# Designing a helical minibinder against a DUF4469 domain

An arginine stands on a strand of the target site, offering a positive charge beside a run of small and hydrophobic side chains. The target is a DUF4469 domain-containing protein from Bacteroides, and the binder is a three-helix minibinder of 69 residues. Every structure and outcome here is a computed prediction, with no affinity measurement behind it.

Target sequence: MREAIAKTRVQILGEKTNSMYIAGSEDAATRAGDGSCTPSRNYVLNVRMLKIAGSDPSVGITLTSQSGSLIKLAADMIAVNNPSQLIILLPADLTAGTYELRVTTQYAGGGKALKTPRSMSKLITVGGDEPENPFE

Starting binder: DDDDFDEELIEAYRKLLKYMRRIKNKEQFIDFYRVIIEAYEKGKDDEDEDEEYVKILKRVIELIRRKMR

Modelled complex:
Amino acid sequence: MREAIAKTRVQILGEKTNSMYIAGSEDAATRAGDGSCTPSRNYVLNVRMLKIAGSDPSVGITLTSQSGSLIKLAADMIAVNNPSQLIILLPADLTAGTYELRVTTQYAGGGKALKTPRSMSKLITVGGDEPENPFE
Amino acid sequence: DDDDFDEELIEAYRKLLKYMRRIKNKEQFIDFYRVIIEAYEKGKDDEDEDEEYVKILKRVIELIRRKMR
């Protein structure tokens, strides 16, 4: 199992870069690491090879609601942008529900930017019960 | 300026200061302060982390501490 997972990850990213992934998260308001988040508060992502970089318009962080509504975070809502950690400020107007938090970047770790942006995403939940996500 | 770090590090510092201006209440500020300290502590021991960026985080922490006194 472990070898198959590692091999699959390498094949996905094997063109020019090391693996990227979101290893974990923390809601700064509650310290929860279960994907719950609080609007208008800080949210911490522990990541690998996921620095936000590049000039492509898709580069950045988006939140997509269950209904498909999309919010792209402004650049100044991203406080820490390192290959190992992202810290952001969540919009104040997020309603209760499940969102896809998607990070899109051209960062490759070796100095040369990727030609095609790549993405990694995580489900996060605003308020209330355990999420039921139609995107799964 | 000969004492100037590279432009990328100056930009990172400017973004952090701009981010601090978005923080409007004491609870958001305390959360931000805690997570910046945690980012610094994680980065200072990581040989792969950009040392100059870690220095910028330290400067932000020091600025916050002076203002809280």

Each round modifies the working design, meaning the best so far, and is judged against it. Substituted residues always belong to the binder, and their contact partners to the target.

## Round 1: Asp31 to Asn, Lys42 to Arg

Binder Asp31, on helix 2, rests against target Ala28 and forms a salt bridge with Arg41. Binder Lys42 hydrogen-bonds to target Asn46. The double substitution compromises predicted affinity, and no reliable pose emerges. Asparagine keeps aspartate's shape without its charge, so the lost salt bridge is a plausible cause, though Arg42 may contribute.

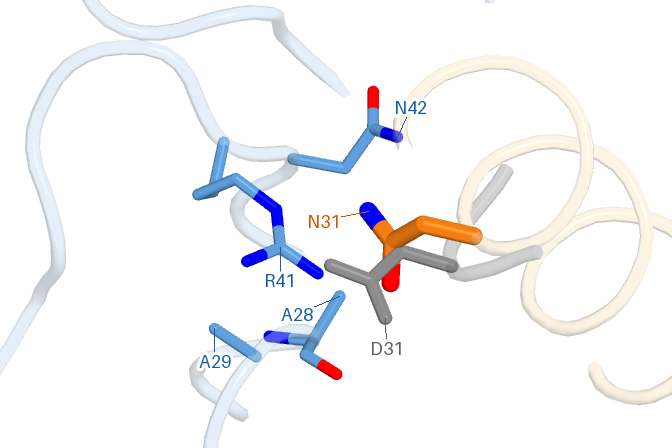
Asp31 to Asn near target Ala28, Arg41 and Asn42, with the old side chain gray, the new one orange and target residues blue. Here and below, any dashes link polar atoms that lie close in one sampled model; some don't hold up in repeat predictions, and the text doesn't count them.

## Round 2: Lys18 to Gly, Arg22 to Lys

Both helix 1 residues touch target Asp76; Arg22 forms a salt bridge with it and also reaches Met77 and Leu89. Note that the pair is expected to leave the complex about as strong. Gly18 loses its contact, while Lys22 keeps the salt bridge and Met77, suggesting that either positive side chain serves at 22. Neither is kept.

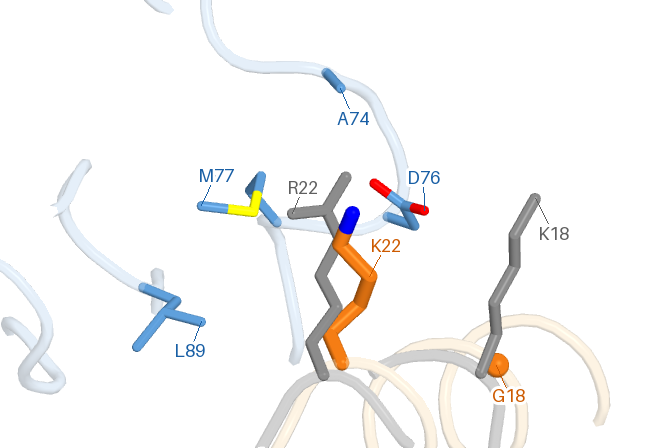
Arg22 to Lys and Lys18 to Gly near target Asp76, Met77 and Leu89.

## Round 3: Leu16 to Met, Tyr19 to Phe, Glu38 to Lys, Arg69 to Gln

Binder Leu16 touches target Ala79. Tyr19 lies over Met77, Ile78, Ala79, Ile88 and Leu89, hydrogen-bonding to Asn42 and the backbone of the last two. Glu38 pairs with target Arg31 but sits near the like-charged Glu26. Arg69 has no stable partner.

Benchmarked against the working design, this variant ranks about equally for predicted binding and is set aside. Met16 only grazes Ala79, Phe19 retains Met77, Ala79 and Leu89 without hydrogen bonds, and Lys38 pairs with Glu26. The tyrosine hydroxyl may be dispensable, or gains may offset losses.

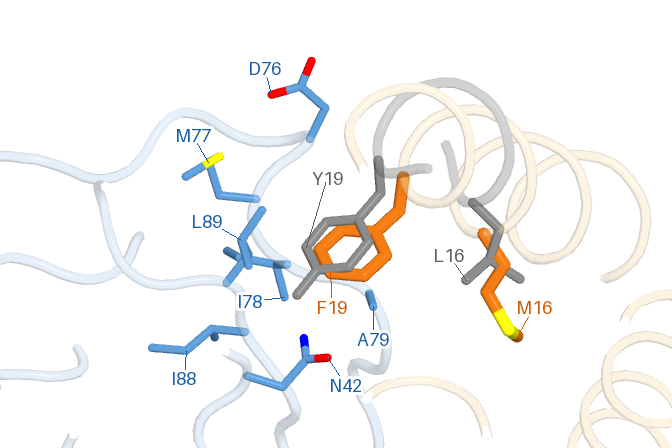
Tyr19 to Phe and Leu16 to Met near target Asn42, Met77, Ala79 and Leu89.

## Round 4: Glu7 to Pro, Lys15 to Arg

Neither helix 1 residue contacts the target consistently. The predicted outcome for target engagement is an improvement, and both substitutions are carried forward. Arg15 hydrogen-bonds to the backbone of target Ala75 and lies along Ile78, Ala79 and Asn81, while binder Tyr19 releases Ile78. Arginine's broad, donor-rich tip likely suits this exposed backbone, although Pro7, still without contacts, could help indirectly.

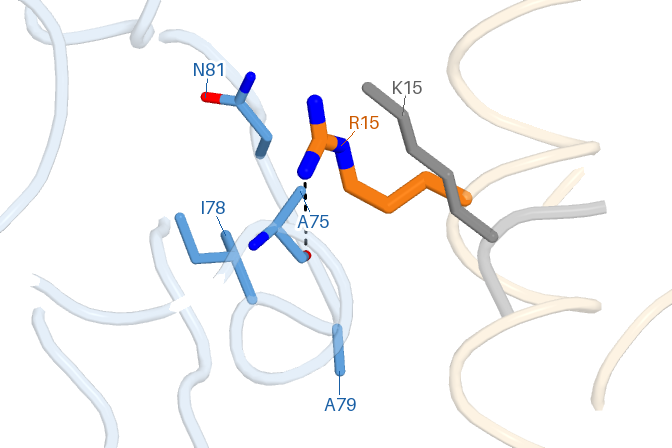
Lys15 to Arg near target Ala75, Ile78, Ala79 and Asn81.

## Round 5: Tyr19 to Trp, Asp31 to Gly

Binder Tyr19 bonds to target Asn42 and covers Met77, Ala79 and Leu89; Asp31 pairs with target Arg41. These substitutions severely compromise predicted affinity and leave the pose uncertain. Tryptophan may be too bulky, while glycine removes the charge and tends to destabilize helices.

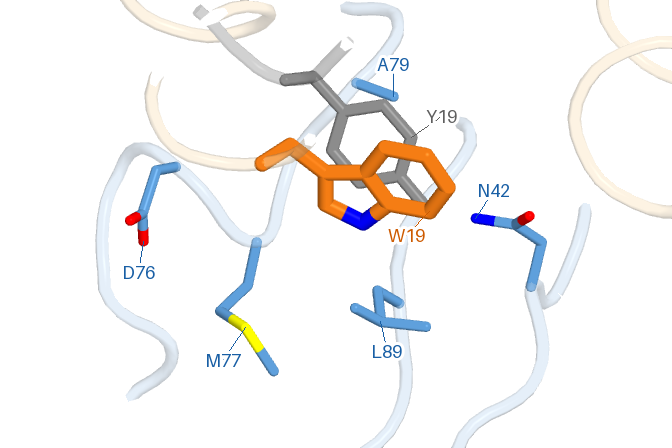
Tyr19 to Trp near target Asn42, Met77, Ala79 and Leu89.

## Round 6: Arg22 to Asn, Asp31 to Val

Binder Arg22 and Asp31 form salt bridges with target Asp76 and Arg41, respectively. This pair is expected to weaken the complex greatly, and the binder cannot be placed with confidence. Both replacements are neutral, so the loss probably reflects removing charged anchors from two helices at once.

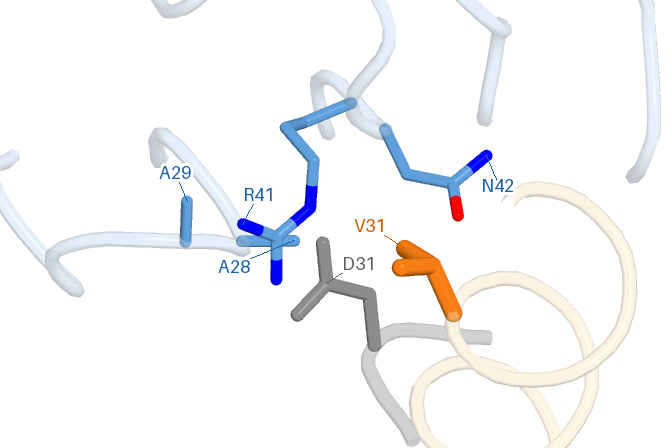
Asp31 to Val near target Ala28, Arg41 and Asn42.

## Round 7: Glu27 to Ala, Asp31 to Phe, Phe32 to His, Leu57 to Lys

Binder Glu27 and Asp31 both pair with target Arg41, Phe32 meets Ala79, and Leu57 brushes Val80. Against the working design, the variant ranks far lower for predicted binding, without a dependable pose. Target Arg41 loses both acidic partners, a likely penalty, and making two hydrophobic positions polar may also disturb the binder's fold.

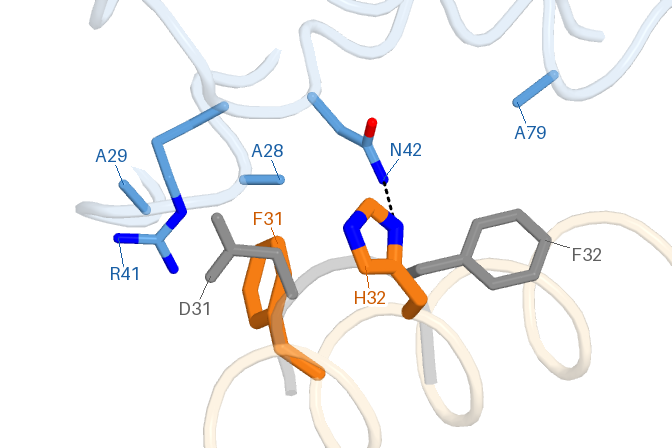
Asp31 to Phe and Phe32 to His near target Ala28, Arg41, Asn42 and Ala79.

## Round 8: Gln28 to Glu, Arg34 to Lys, Glu49 to Arg, Tyr53 to Gln

Binder Gln28 hydrogen-bonds to target Ser40, and Arg34 to the Ala28 backbone while crowding target Arg31. Loop residue Glu49 bonds to target Asn82 and Ser84; Tyr53, on helix 3, touches Val80 and Asn82. The predicted outcome is a large loss, with no trustworthy pose. Several polar contacts are disturbed together, so no single cause can be assigned.

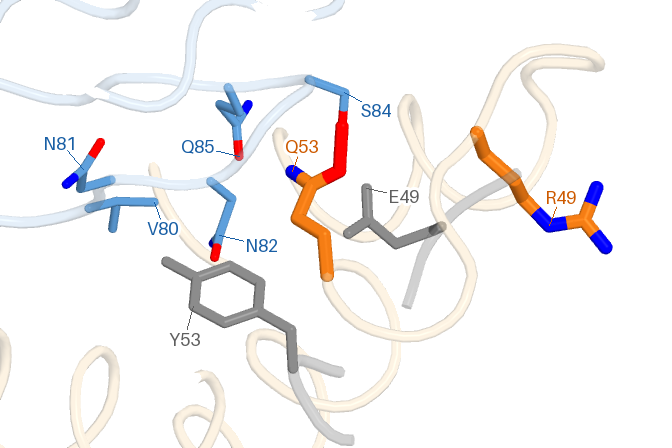
Tyr53 to Gln and Glu49 to Arg near target Val80, Asn82 and Ser84.

## Round 9: Arg15 to Lys, Tyr19 to Leu

Binder Arg15 bonds to the target's Ala75 backbone and spans Ile78, Ala79 and Asn81; Tyr19 bonds to Asn42 beside Met77, Ala79 and Leu89. The substitutions reduce predicted affinity. Lys15 touches only Ala75, while Leu19 keeps the hydrophobic partners and adds Asp76 but cannot bond to Asn42. Losing arginine's reach may matter, as may losing the ring.

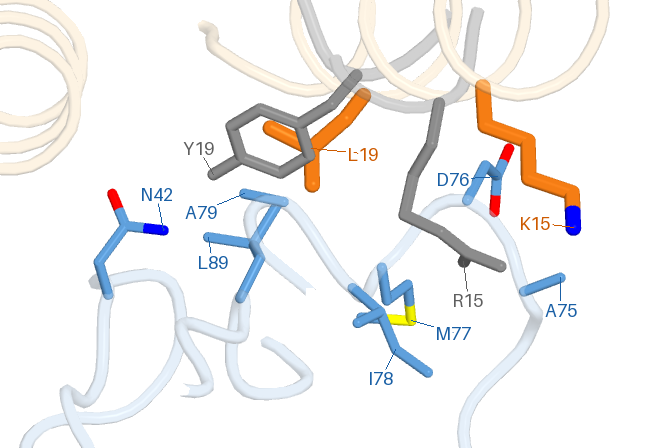
Tyr19 to Leu and Arg15 to Lys near target Ala75, Met77, Ala79 and Leu89.

## Round 10: Glu8 to Phe, Arg15 to Met

Binder Glu8 forms a salt bridge with target Lys51, and Arg15 holds the Ala75 backbone and nearby side chains. Note that these changes are expected to weaken the complex. Phe8 finds no partner and Met15 touches only Ala79. Elsewhere, binder Val35 gains target Asn42 and Gln28 loses a bond to Ser40. Hydrophobic bulk appears not to replace these polar contacts.

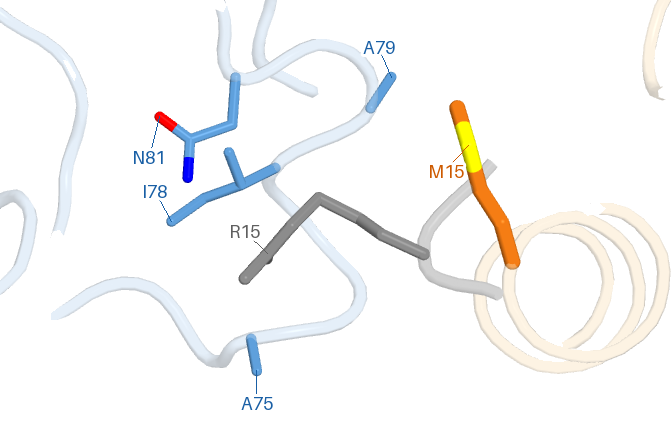
Arg15 to Met near target Ala75, Ile78, Ala79 and Asn81.

## Round 11: Glu8 to Pro, Arg22 to Leu, Glu38 to Gln, Leu57 to Thr

Binder Glu8, Arg22 and Glu38 pair with target Lys51, Asp76 and Arg31, respectively; Leu57 lightly touches Val80. Benchmarked against the working design, the variant ranks far lower for predicted binding. Leu22 still touches Asp76, but these salt bridges vanish, as does binder Glu27's with target Arg41. Their combined loss is a likely explanation.

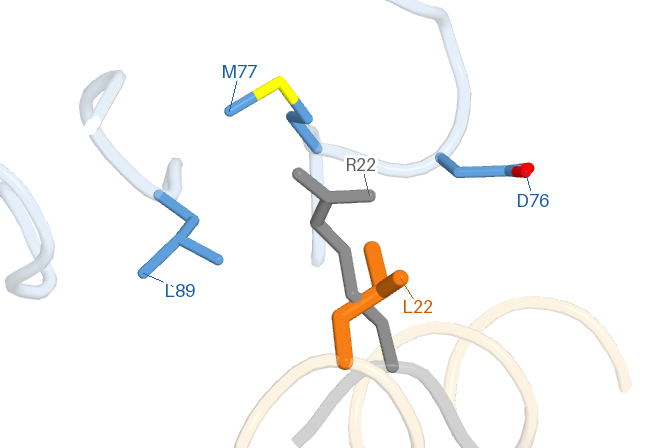
Arg22 to Leu near target Asp76, Met77 and Leu89.

## Round 12: Lys18 to Ala, Glu38 to Gln

Binder Lys18 leans on target Asp76, and Glu38 pairs with target Arg31 near Glu26. The modelled outcome for engagement is a loss. Ala18 and Gln38 only skim those residues, and binder Arg15 loses its Ala75 bond and Ala79 contact. Since glycine at 18 is tolerated in round 2, suspicion falls on the uncharged position 38.

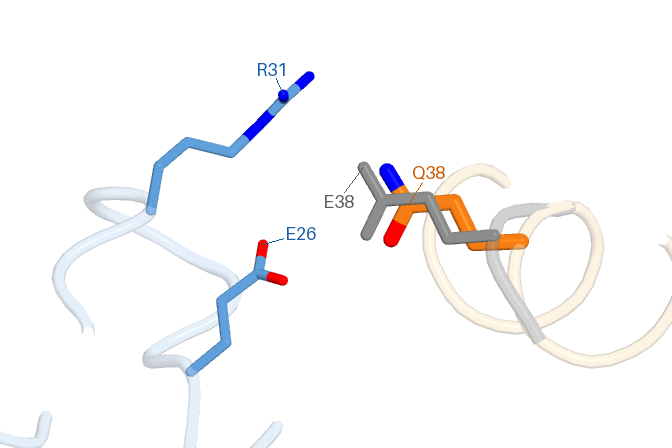
Glu38 to Gln near target Glu26 and Arg31.

## Round 13: Arg34 to Tyr, Glu38 to Arg

Binder Arg34 bonds to the target's Ala28 backbone but presses against the like-charged Arg31. Glu38 pairs with that arginine but lies near Glu26. The double substitution boosts predicted affinity and enters the working design.

Tyr34 hydrogen-bonds to target Glu26 and lies against Ala28 and Arg31, while Arg38 forms a salt bridge with Glu26. Binder Asp31 and Val35 also gain contact with target Asn42. The pair probably works by relieving both repulsions while retaining a salt bridge.

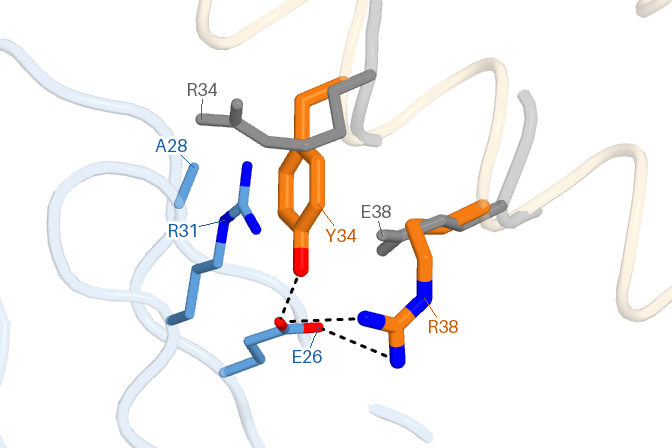
Arg34 to Tyr and Glu38 to Arg near target Glu26, Ala28 and Arg31.

## Round 14: Arg15 to Met, Phe32 to Tyr, Lys42 to Asn

Binder Arg15 bonds to the backbone of target Ala75 and Ile78. Phe32 touches Ala79 and bonds through its own backbone to target Asn42, and Lys42 grazes Asn46. The set is expected to weaken the complex greatly, and no convincing pose results. Methionine cannot make arginine's hydrogen bonds, and a hydroxyl at 32 may suit hydrophobic surroundings poorly.

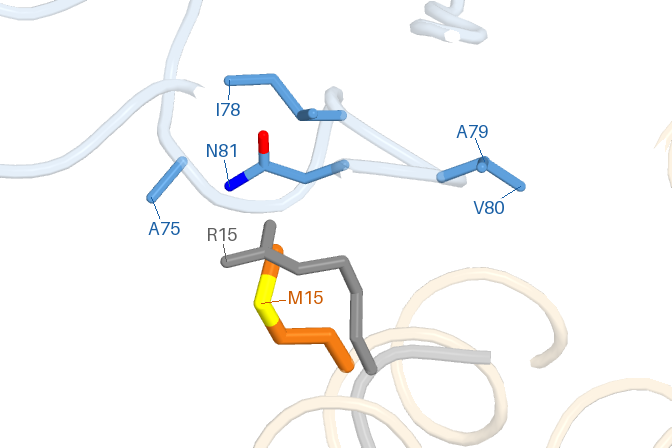
Arg15 to Met near target Ala75, Ile78, Ala79 and Asn81.

## Round 15: Leu16 to Met, Tyr19 to Phe, Val35 to Leu

Binder Leu16 brushes target Ala79 and Val80, Tyr19 bonds to Asn42 and touches Ala79 and Leu89, and Val35 meets Asn42, Val44 and Ile87. Compared with the working design, the variant ranks higher for predicted binding, and all three are kept.

Phe19 trades its hydrogen bond for contact with Met77; Met16 and Leu35 keep their predecessors' partners. Hydrogen bonds from binder Arg15 to Ala75, Phe32 to Asn42 and Tyr34 to Glu26 also disappear. Better hydrophobic filling may compensate. Met16 and Phe19 bring no net gain in round 3, which hints at Leu35, but the backgrounds differ.

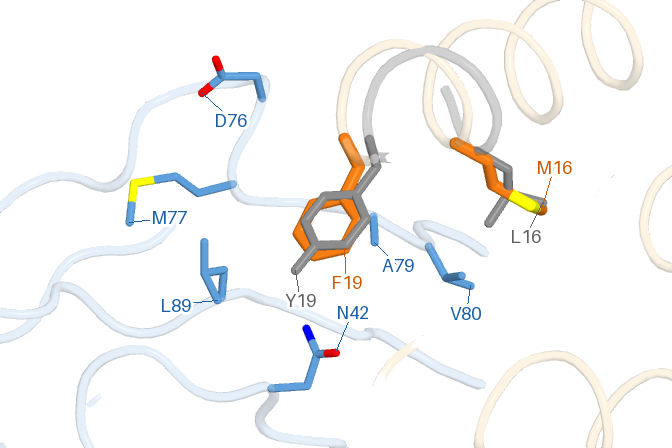
Tyr19 to Phe and Leu16 to Met near target Met77, Ala79, Val80 and Leu89.

## Round 16: Arg21 to Lys, Ile30 to Glu, Ala39 to Leu, Asp48 to Tyr

None of these residues has a lasting target contact. The predicted outcome is an improvement, and all four are adopted. Only Leu39, on helix 2, gains a partner, target Val80. Extending the hydrophobic interface is the simplest explanation, though the others could act indirectly.

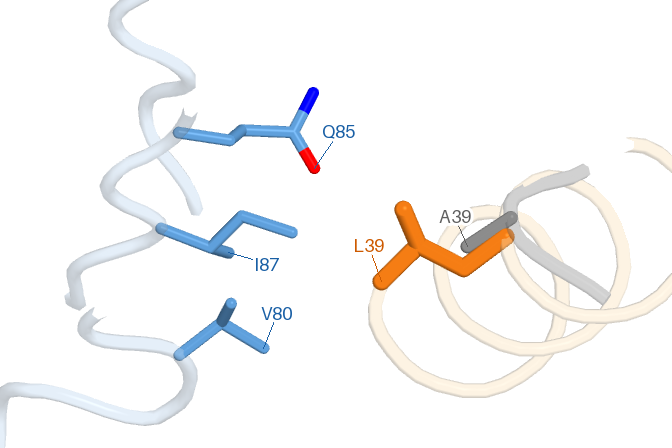
Ala39 to Leu near target Val80, Gln85 and Ile87.

## Round 17: Asp2 to Glu, Ile56 to Ala

Neither Asp2, near the binder's N-terminus, nor Ile56, on helix 3, holds the target. The substitutions sharply compromise predicted affinity. Neither new residue makes contact, but binder Arg38 moves near the like-charged target Arg31, and Ile23 and Tyr34 lose target Leu89 and Arg31. Direct contacts do not explain this result; Ala56 may loosen the binder's core.

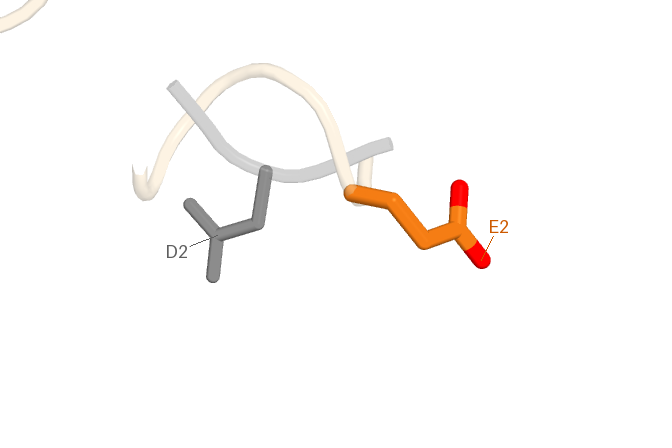
Asp2 to Glu, with the old binder laid onto the new pose and no target residue close enough to draw.

## Round 18: Lys18 to Arg, Ile64 to Val

Binder Lys18 touches target Asp76, while Ile64 has no regular partner. Note that the pair is expected to leave the complex essentially unchanged, and it is not kept. Arg18 only grazes Asp76 and Val64 makes no contact, consistent with a peripheral role for position 18.

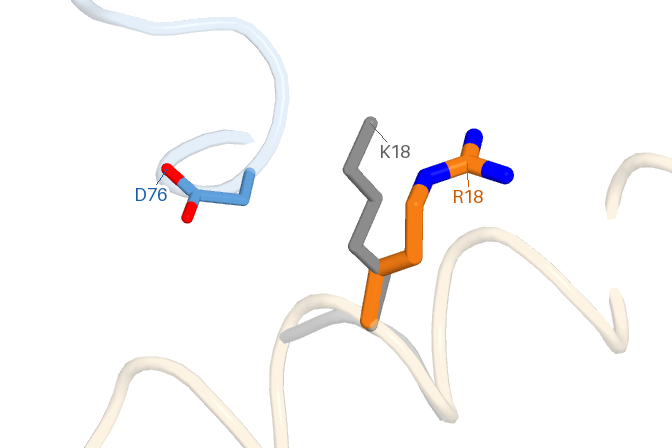
Lys18 to Arg near target Asp76.

## Round 19: Arg15 to Trp, Arg22 to Met, Phe32 to Trp, Tyr34 to Trp

Binder Arg15 bonds to the target's Ile78 backbone, Arg22 pairs with Asp76, Phe32 touches Ala79, and Tyr34 lies against target Arg31. Benchmarked against the working design, the variant ranks far lower for predicted binding. All four replacements touch the target, but the backbone bond and salt bridge are gone, and binder Leu35 loses target Ile87. Added bulk apparently cannot make up for them.

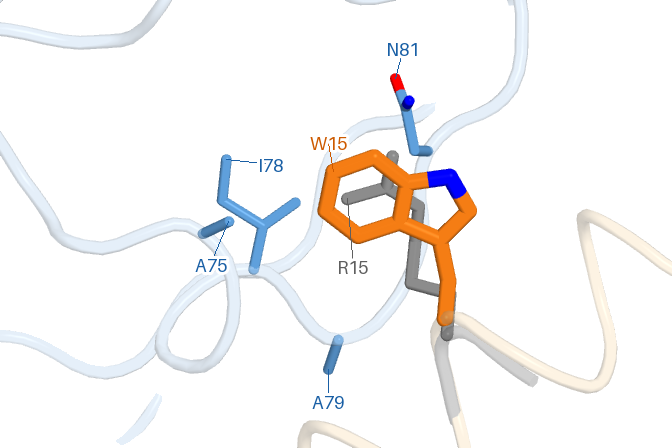
Arg15 to Trp near target Ala75, Ile78, Ala79 and Asn81, with the old binder laid onto the new pose.

## The resulting design

The best design combines the substitutions of rounds 4, 13, 15 and 16. It ranks far above the start for predicted binding, with a confidently modelled interface.

Final binder: DDDDFDPELIEAYRRMLKFMKRIKNKEQFEDFYYLIIRLYEKGKDDEYEDEEYVKILKRVIELIRRKMR

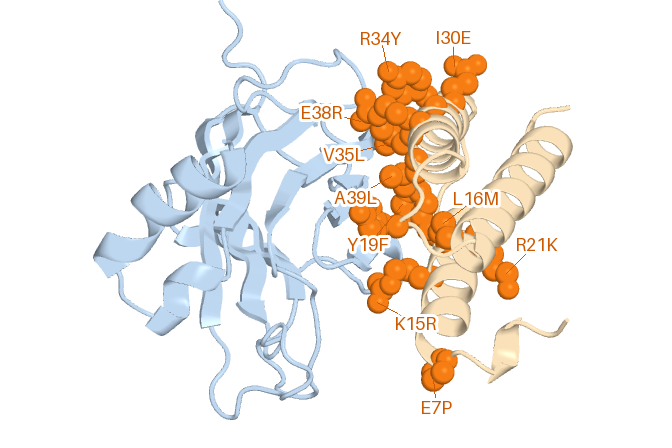
The final complex, with the target pale blue, the binder pale orange and side chains that differ from the start as orange spheres.

## What this target wants from a binder

The predictions favor a hydrophobic center bordered by matched charges, though every round combines substitutions and individual roles remain inferences. In the center, they favor phenylalanine or tyrosine at binder position 19 over target Met77, Ala79 and Leu89, Phe32 against Ala79, Leu35 against Val44 and Ile87, and Leu39 against Val80.

Around it, they favor binder Asp31 and Glu27 facing target Arg41, arginine or lysine at 22 facing Asp76, and Arg15 reaching the backbone near Ile78. Binder Gln28 bonds to target Ser40, while Tyr34 and Arg38 suit the target's Arg31 and Glu26. Position 18 appears tolerant.

The predictions disfavor variants that neutralize binder positions 22, 31 or 38, replace Arg15, or crowd the interface with tryptophan. They also caution against trimming hydrophobic residues such as binder Ile56, which may support the interface without touching the target.